# Tuning a helical minibinder against a Bacteroidota gliding motility-associated protein

The target is a gliding motility-associated C-terminal domain-containing protein from Bacteroidota, and the sequence used here may be just one domain of it.

Target sequence: MIQNETEETEIRQPTFSIPNIFTPNGDNINDFFVIEQIPDIESSHLYIYNLSGRVLYEKMNYKNDWNGNHLPDGVYLYIYKFIYKGNEFIRKGTLTIKRR

Starting binder, 87 residues: GSESSFGMSAFDAEDFADLLHDYLISLVPEDEREIVRKVKELVKARFMGGRENREEVRRELSELIDRLRERGGNPELIEILEAFRRN

Predicted starting complex, target first:
Amino acid sequence: MIQNETEETEIRQPTFSIPNIFTPNGDNINDFFVIEQIPDIESSHLYIYNLSGRVLYEKMNYKNDWNGNHLPDGVYLYIYKFIYKGNEFIRKGTLTIKRR
Amino acid sequence: GSESSFGMSAFDAEDFADLLHDYLISLVPEDEREIVRKVKELVKARFMGGRENREEVRRELSELIDRLRERGGNPELIEILEAFRRN
Repeated sequence: MIQNETEETEIRQPTFSIPNIFTPNGDNINDFFVIEQIPDIESSHLYIYNLSGRVLYEKMNYKNDWNGNHLPDGVYLYIYKFIYKGNEFIRKGTLTIKRR
Repeated sequence: GSESSFGMSAFDAEDFADLLHDYLISLVPEDEREIVRKVKELVKARFMGGRENREEVRRELSELIDRLRERGGNPELIEILEAFRRN
């Protein structure tokens, strides 16, 4: 049973998908880096890095419209910071761009 | 600008260093994992320290690269460290 009111208001990190690969080769299959959209994301900030720490793409309130532009195939790193129901969260991982 | 942060922390060197560390740990054999842990600390120092820390980081990266080359270490790790040293 509920023991006190403060426990009922604790917001935990939401569950949603961020892929670790996409294939922006123009075949309309996985041509964009797609982060699953869920309700109650108030704001977000996406960063894409190469392995030496250079920011290659940065977007506030990412709209699932990035096709990797001019970046060569390979492994990159992403950091996705977001506010969900008033709390700050972070997701991070690898991202492979593979057109072949 | 704090306005670009959405009320969240701006770029966090620690988050990047942790992420790179986890990737590199998955890539290298067990006997290179101590080097990867040192790389994590050098990456943090590169982004969090001042101008003089960058010079020391480059020197320490050079030492790690030399050690890896002498031992026939993972070539992808060597390439990543060389790229990081150039920047």

The site spans a set of strands carrying target Y47, Y49, V75, L77, I79 and I90, along with the lysines K81 and K92. It also takes in a target loop running from N50 to V55.

Every effect described here rests on how a predictive model rates the interface, so structures and outcomes alike are computed rather than measured. Each candidate is made from the working design, the best so far, and is compared with it. All substitutions are in the binder.

## Helix 1 and the target's strands

Q: Binder M8 lies against target K81 and I83, binder D15 touches target I90 and forms a salt bridge with K92, and binder L19 covers target L77, K92 and G93. What does M8→V + D15→I + L19→V do?

A: It is computed to be favorable and becomes the working design. The pose shifts, and binder V8 now meets target Y49 and G53, forming a backbone hydrogen bond with the glycine. Binder I15 rests on target I79, I90 and K92, while V19 keeps the leucine's partners. Nonpolar packing and backbone pairing may outweigh the lost salt bridge, though no single substitution can be credited.

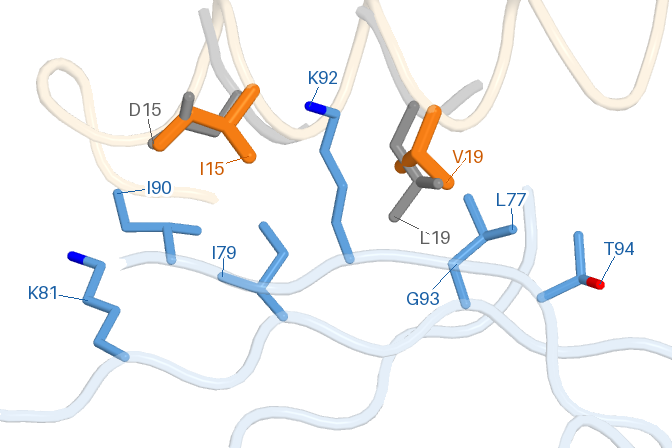
L19→V and D15→I are shown with target L77, I79, I90 and K92, with old side chains gray, new ones orange and target residues blue. In every panel, a dashed line is a polar contact in that particular model; a bond that most other predictions lack is treated as absent in the text.

Q: Binder D18 has a salt bridge to target K92, binder L20 touches target L51 and L77, and binder I80 also meets L51. How does D18→N + L20→T + I80→M fare?

A: The calculation strongly disfavors it. M80 still reaches target L51, but N18 and T20 only graze K92 and L77, respectively. Binder F47 gains contact with target G53, while binder V8 loses its backbone bond there. Removing a charge pair and nonpolar bulk together probably loosens helix 1.

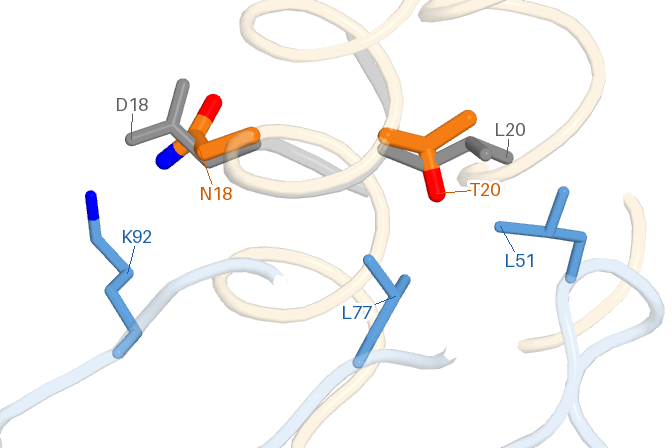
L20→T and D18→N appear beside target L51, L77 and K92.

Q: What about F16→R + D18→S + F84→Y? Binder F16 sits against target Y49, G53 and L77, binder D18 pairs with target K92, and binder F84, in helix 4, touches target S52.

A: This candidate is computed to be unfavorable. R16 hydrogen-bonds to target Y49, S18 to K92, and Y84 to the backbone of L51 and G53. However, the binder moves and its V8 leaves the target. The new polar contacts seem not to repay the packing given up.

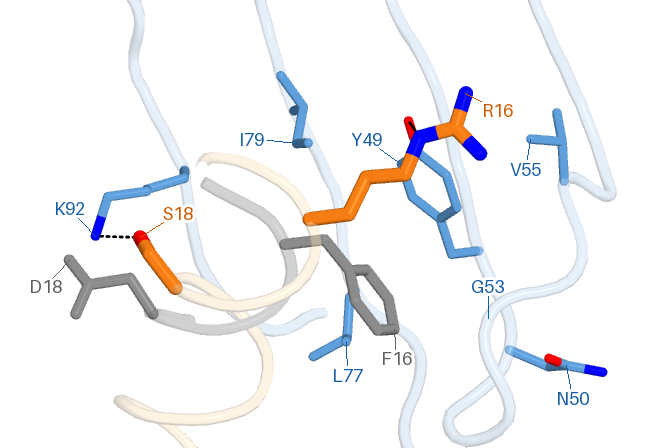
F16→R and D18→S are drawn with target Y49, G53, L77 and K92.

## Around the binder's N-terminal loop

Q: Binder F6 forms a backbone-to-backbone hydrogen bond with target V55. What follows from F6→S?

A: The result is computed to be neutral, and the working design keeps F6. Serine makes the same bond, which evidently does not need an aromatic side chain.

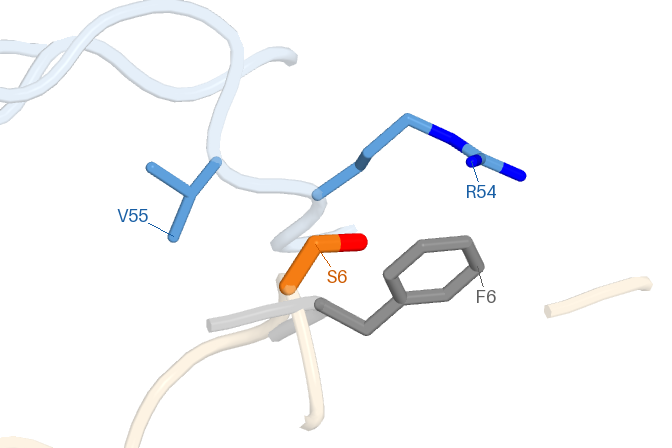
F6→S is shown near target R54 and V55.

Q: Binder G7 brushes target G53 and V55, binder D12 has a salt bridge to target K81, and binder F16 meets target Y49, G53 and L77. What happens with G7→Y + D12→A + F16→Q?

A: It is strongly disfavored by the calculation. The binder can no longer be placed reliably, so there are no new contacts to interpret. Added bulk in the loop, the missing charge or the missing ring could each contribute.

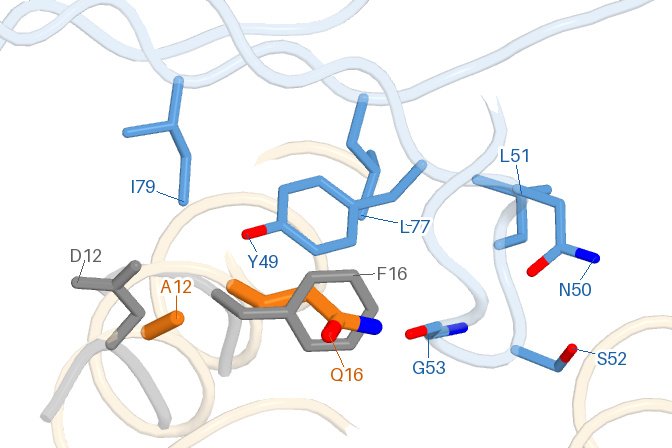
F16→Q and D12→A appear with target Y49, G53, L77 and I79.

Q: How does F6→R fare, at the binder position whose backbone bonds to target V55?

A: The calculation favors it, and R6 joins the working design. The backbone bond persists, and binder F47, in helix 2, comes against target G53. These contacts do not clearly explain the gain.

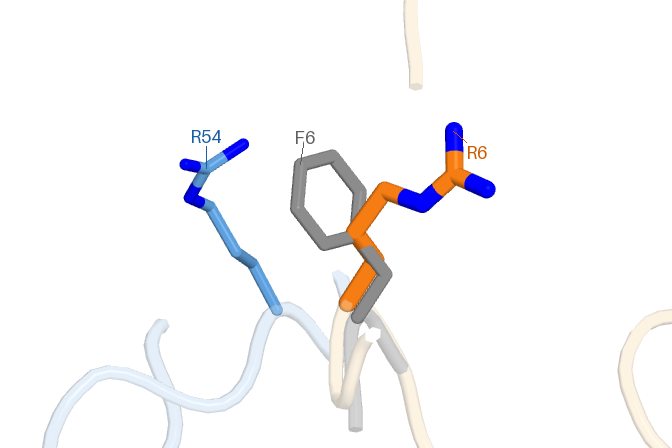
F6→R is drawn beside target R54.

Q: Binder G7 makes only glancing contact with target G53, R54 and V55. What does G7→T change?

A: It is neither favored nor disfavored, so glycine stays. T7 settles against target G53 and binder L20 reaches target L51, showing that added contacts need not improve the prediction.

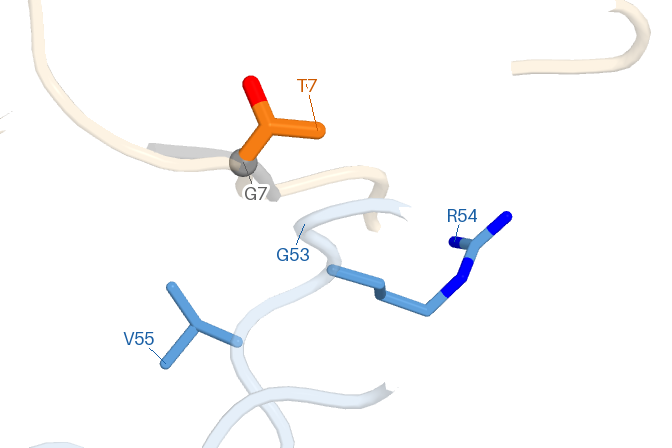
G7→T is shown with target G53, R54 and V55.

## The middle of the site and its surroundings

Q: Binder F16 rests on target Y49, G53 and L77, binder D18 now only skims target K92, and the binder's terminal N87 hydrogen-bonds to target S52. What comes of F16→Y + D18→S + N87→F?

A: The combination is computed to be highly unfavorable. Y16 keeps the ring's partners and adds hydrogen bonds to the backbone of target N50, L51 and G53. S18 stays marginal, and F87 touches S52 without bonding to it. Binder V8 and F84 lose packing on that same target loop, perhaps because accommodating the hydroxyl disturbs them, though its effect is not isolated.

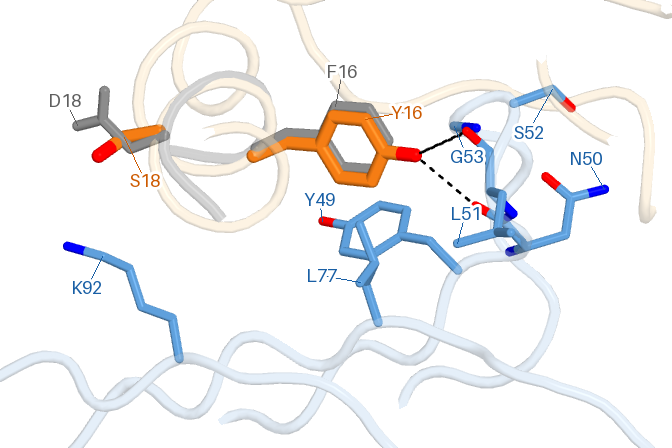
F16→Y and D18→S appear with target Y49, N50, L51, G53 and K92.

Q: Binder V8 nestles against target Y49 and G53 and bonds to the glycine's backbone. What is the effect of V8→A?

A: The calculation disfavors it heavily. A8 has no lasting contact with the target, and the backbone bond from binder R6 to target V55 goes too. Valine's side chain probably holds the binder loop where both bonds can form.

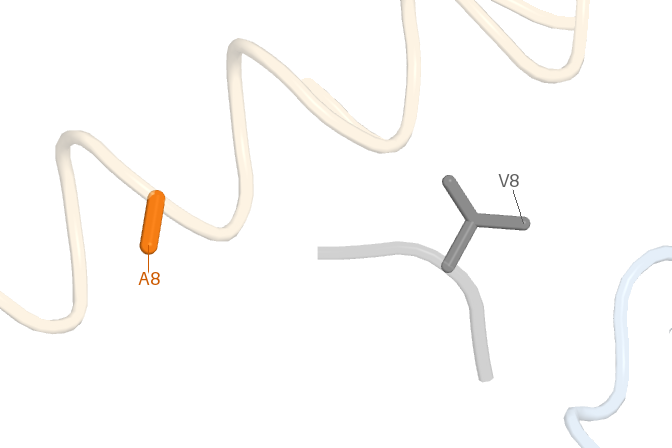
V8→A is shown with the old binder laid onto the new pose and no target residue close enough to draw.

Q: Binder D12 pairs with target K81, binder I15 touches target I79 and I90, and binder Y23 covers target L51, V75 and T94. How does D12→F + I15→Q + Y23→F turn out?

A: It is computed to be very unfavorable. F23 keeps the tyrosine's partners, F12 meets target Y47, and Q15 gives up target I79 while bonding to K92. Both backbone bonds from the binder's N-terminal loop vanish. The contacts cast more suspicion on positions 12 and 15 than on 23, without settling the matter.

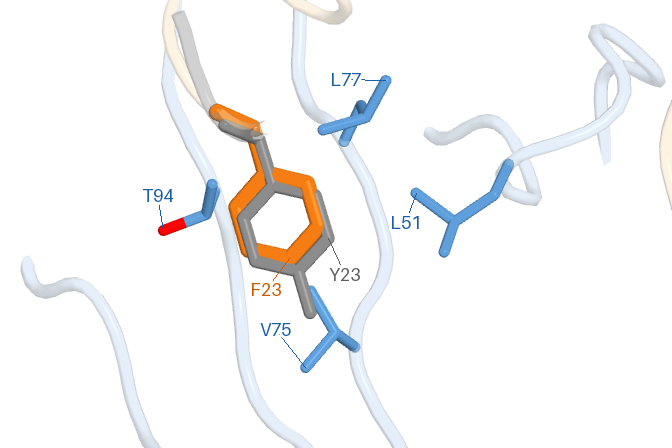
Y23→F is drawn with target L51, V75, L77 and T94.

Q: Binder V19 sits over target L77, K92 and G93. What does V19→Y do?

A: This substitution is strongly disfavored, and the calculation finds no dependable pose. Leucine and valine both fit here, so the ring is probably too large for the space between helix and strands.

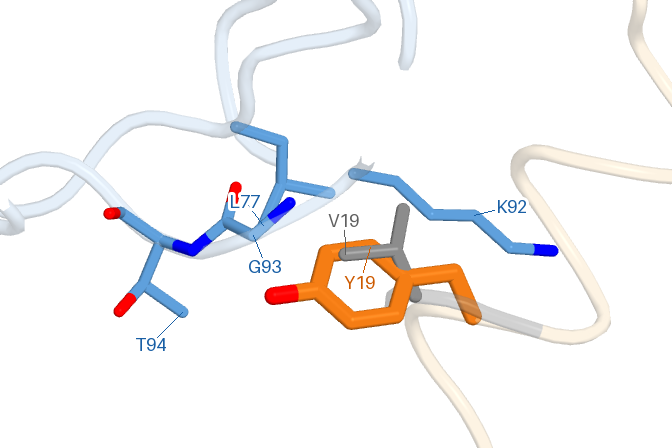
V19→Y appears with target L77, K92, G93 and T94.

Q: Binder R69, in helix 3, has no consistent contact with the target. What about R69→K?

A: The change is computed to be neutral and is not kept. Lysine also stays off the target, and it preserves the positive charge.

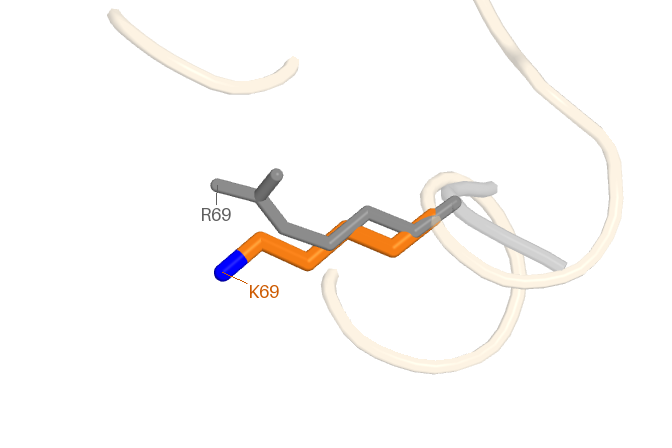
R69→K is shown with no target residue near enough to draw.

Q: Binder V8 contacts target Y49 and G53, binder V19 meets target L77, K92 and G93, and binder N87 bonds to target S52. How does V8→D + V19→T + N87→Q compare?

A: It is disfavored by the calculation. In a shifted pose, T19 retains valine's partners and Q87 still bonds to S52. D8 comes away from the target, however, and binder R6 loses its backbone bond. A charged group is plausibly a poor replacement for valine against target Y49, though the other substitutions may contribute.

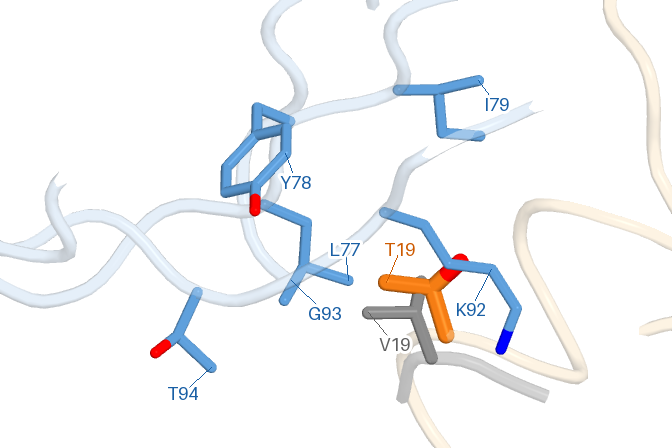
V19→T is drawn with target L77, I79, K92 and G93.

Q: Binder V8 lies on target Y49 and G53, binder D12 pairs with target K81, and binder F47 also touches G53. What results from V8→I + D12→S + F47→L?

A: The computed effect is highly unfavorable. Neither I8 nor L47 holds a stable contact, S12 merely grazes target Y49 and I79, and binder R6 loses its bond to target V55. Even isoleucine may be too large at position 8 in this pose, but it is not tested alone.

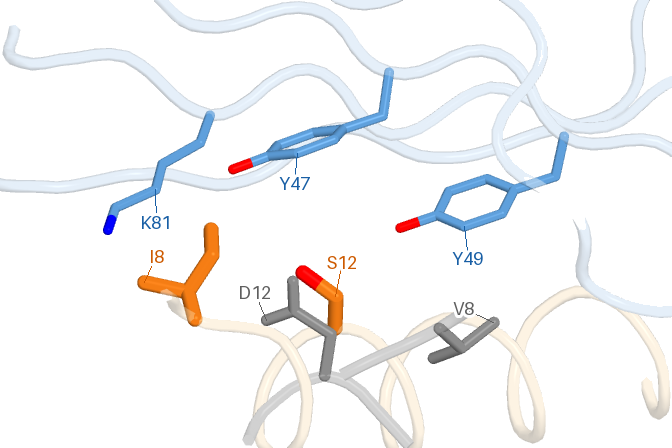
V8→I and D12→S appear with target Y47, Y49 and K81, with the old binder laid onto the new pose.

Q: The ring of binder F16 contacts target Y49, G53 and L77. What happens with F16→L?

A: The calculation strongly disfavors it. L16 reaches target Y49, L77 and I79 but not G53, and binder R6 and V8 both lose their backbone bonds. The flat ring may be needed to span the strands and the target loop.

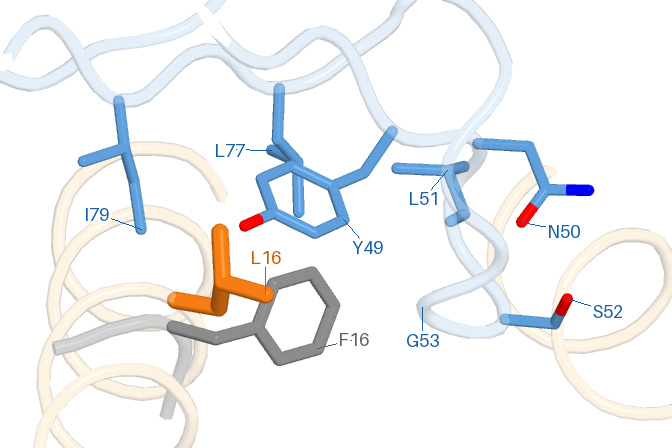
F16→L is shown with target Y49, G53, L77 and I79.

Q: And F16→I, replacing the same ring against the same target residues?

A: It too is computed to be very unfavorable. I16 touches target Y49 and L77 but misses G53. The same backbone bonds disappear, and binder Y23 parts from target L51. Shape appears to matter here beyond simple hydrophobicity.

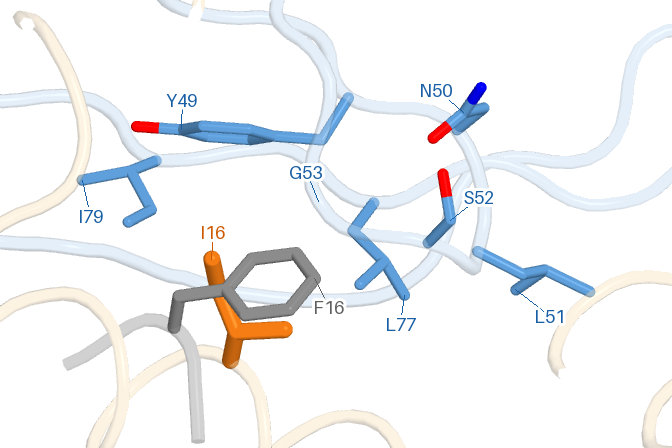
F16→I is drawn with target Y49, L51, G53 and L77.

## The start of helix 1 and the binder's C-terminal end

Q: Binder S4 has no regular target partner, binder D12 forms its salt bridge with target K81, and binder F84 rests on target S52. What does S4→N + D12→N + F84→L do?

A: It is favored by the calculation, and all three substitutions enter the working design. N4 remains free and L84 still touches S52. N12 lies against target Y47 and I79 and hydrogen-bonds to Y49 and K81. An amide can both donate and accept hydrogen bonds and is easier to bury than a carboxylate, which may suit this partly nonpolar patch. Its share of the gain is not isolated.

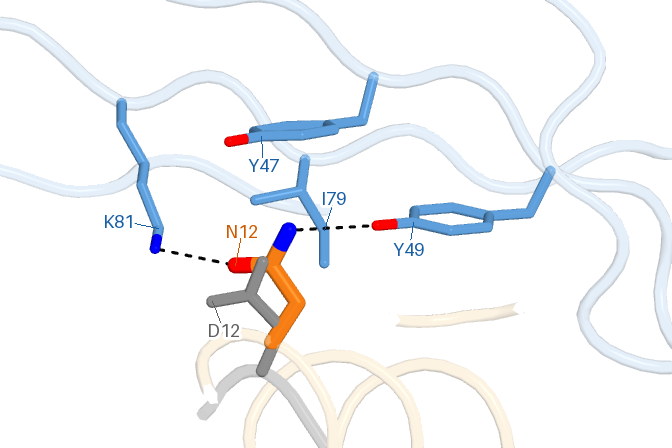
D12→N appears with target Y47, Y49, I79 and K81.

Q: Binder F11 lightly brushes target K81. How does F11→D fare?

A: The calculation is essentially indifferent, and F11 stays. D11 is just as marginal, forming no salt bridge with the lysine despite their opposite charges.

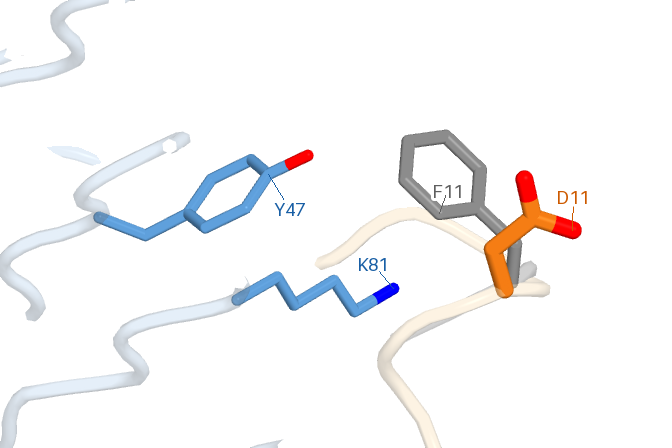
F11→D is shown near target Y47 and K81.

Q: Binder D18 skims target K92, binder L84 rests on target S52, and binder N87 now only grazes that serine. What comes of D18→W + L84→Q + N87→H?

A: This candidate is computed to be unfavorable. W18 hardly engages K92, while Q84 bonds to the backbone of target L51, H87 to target R54, and binder R46 to the backbone of S52. The contacts do not explain the decline, although such bonds may gain little over bonds to water.

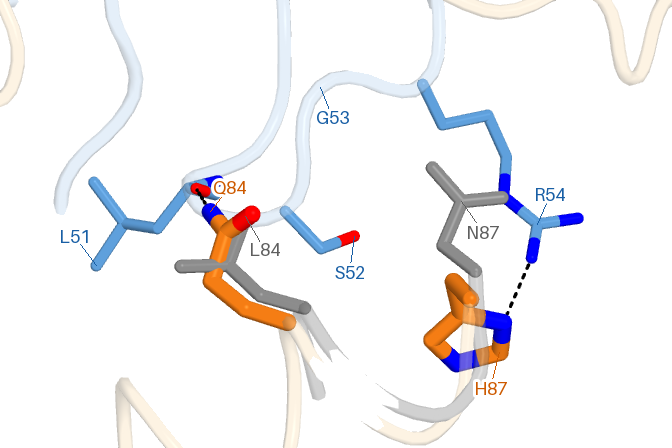
L84→Q and N87→H are drawn with target L51, S52, G53 and R54.

## The whole interface

The best design overall carries S4→N + F6→R + M8→V + D12→N + D15→I + L19→V + F84→L. The calculation strongly favors it over the start, and its interface is predicted with confidence.

Final sequence: GSENSRGVSAFNAEIFADVLHDYLISLVPEDEREIVRKVKELVKARFMGGRENREEVRRELSELIDRLRERGGNPELIEILEALRRN

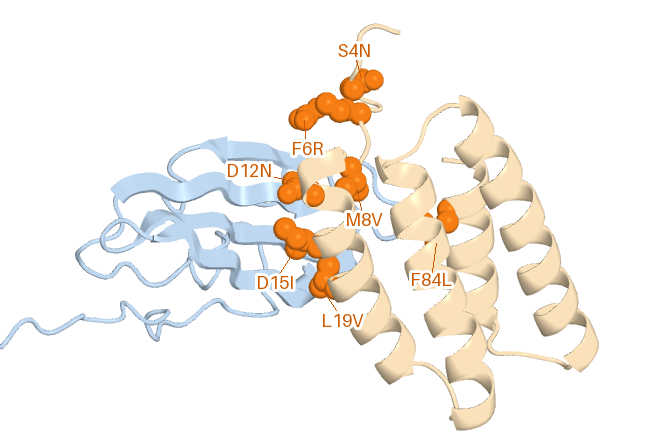
The final complex shows the target in pale blue and the binder in pale orange, with side chains that differ from the start as orange spheres.

The predictions favor a binder that lays helix 1 across the target's strands and pairs its N-terminal loop with the backbone of target G53 and V55. Valine is the best residue tried at binder position 8, where it appears to seat that loop. Arginine is preferred at position 6, and in the final model it also touches target V55 and forms a salt bridge with target E58.

Along helix 1, the favored arrangement has an amide at 12 for target Y49 and K81, isoleucine at 15 for I79 and I90, phenylalanine at 16 for Y49, G53 and L77, and a compact nonpolar residue at 19 over G93. Binder L20 and Y23 extend the packing across the strands, while binder F47, I80 and L84 line the target loop. Several of these preferences rest only on combined substitutions.

The clearest things to avoid are alanine at binder position 8, an aliphatic replacement for the ring at 16, and a bulky ring at 19. The single substitutions tried at 7, 11 and 69 make little difference. Extra hydrogen bonds are no guarantee of stronger predicted binding, especially when they come at the expense of the central packing or the loop's backbone pairing.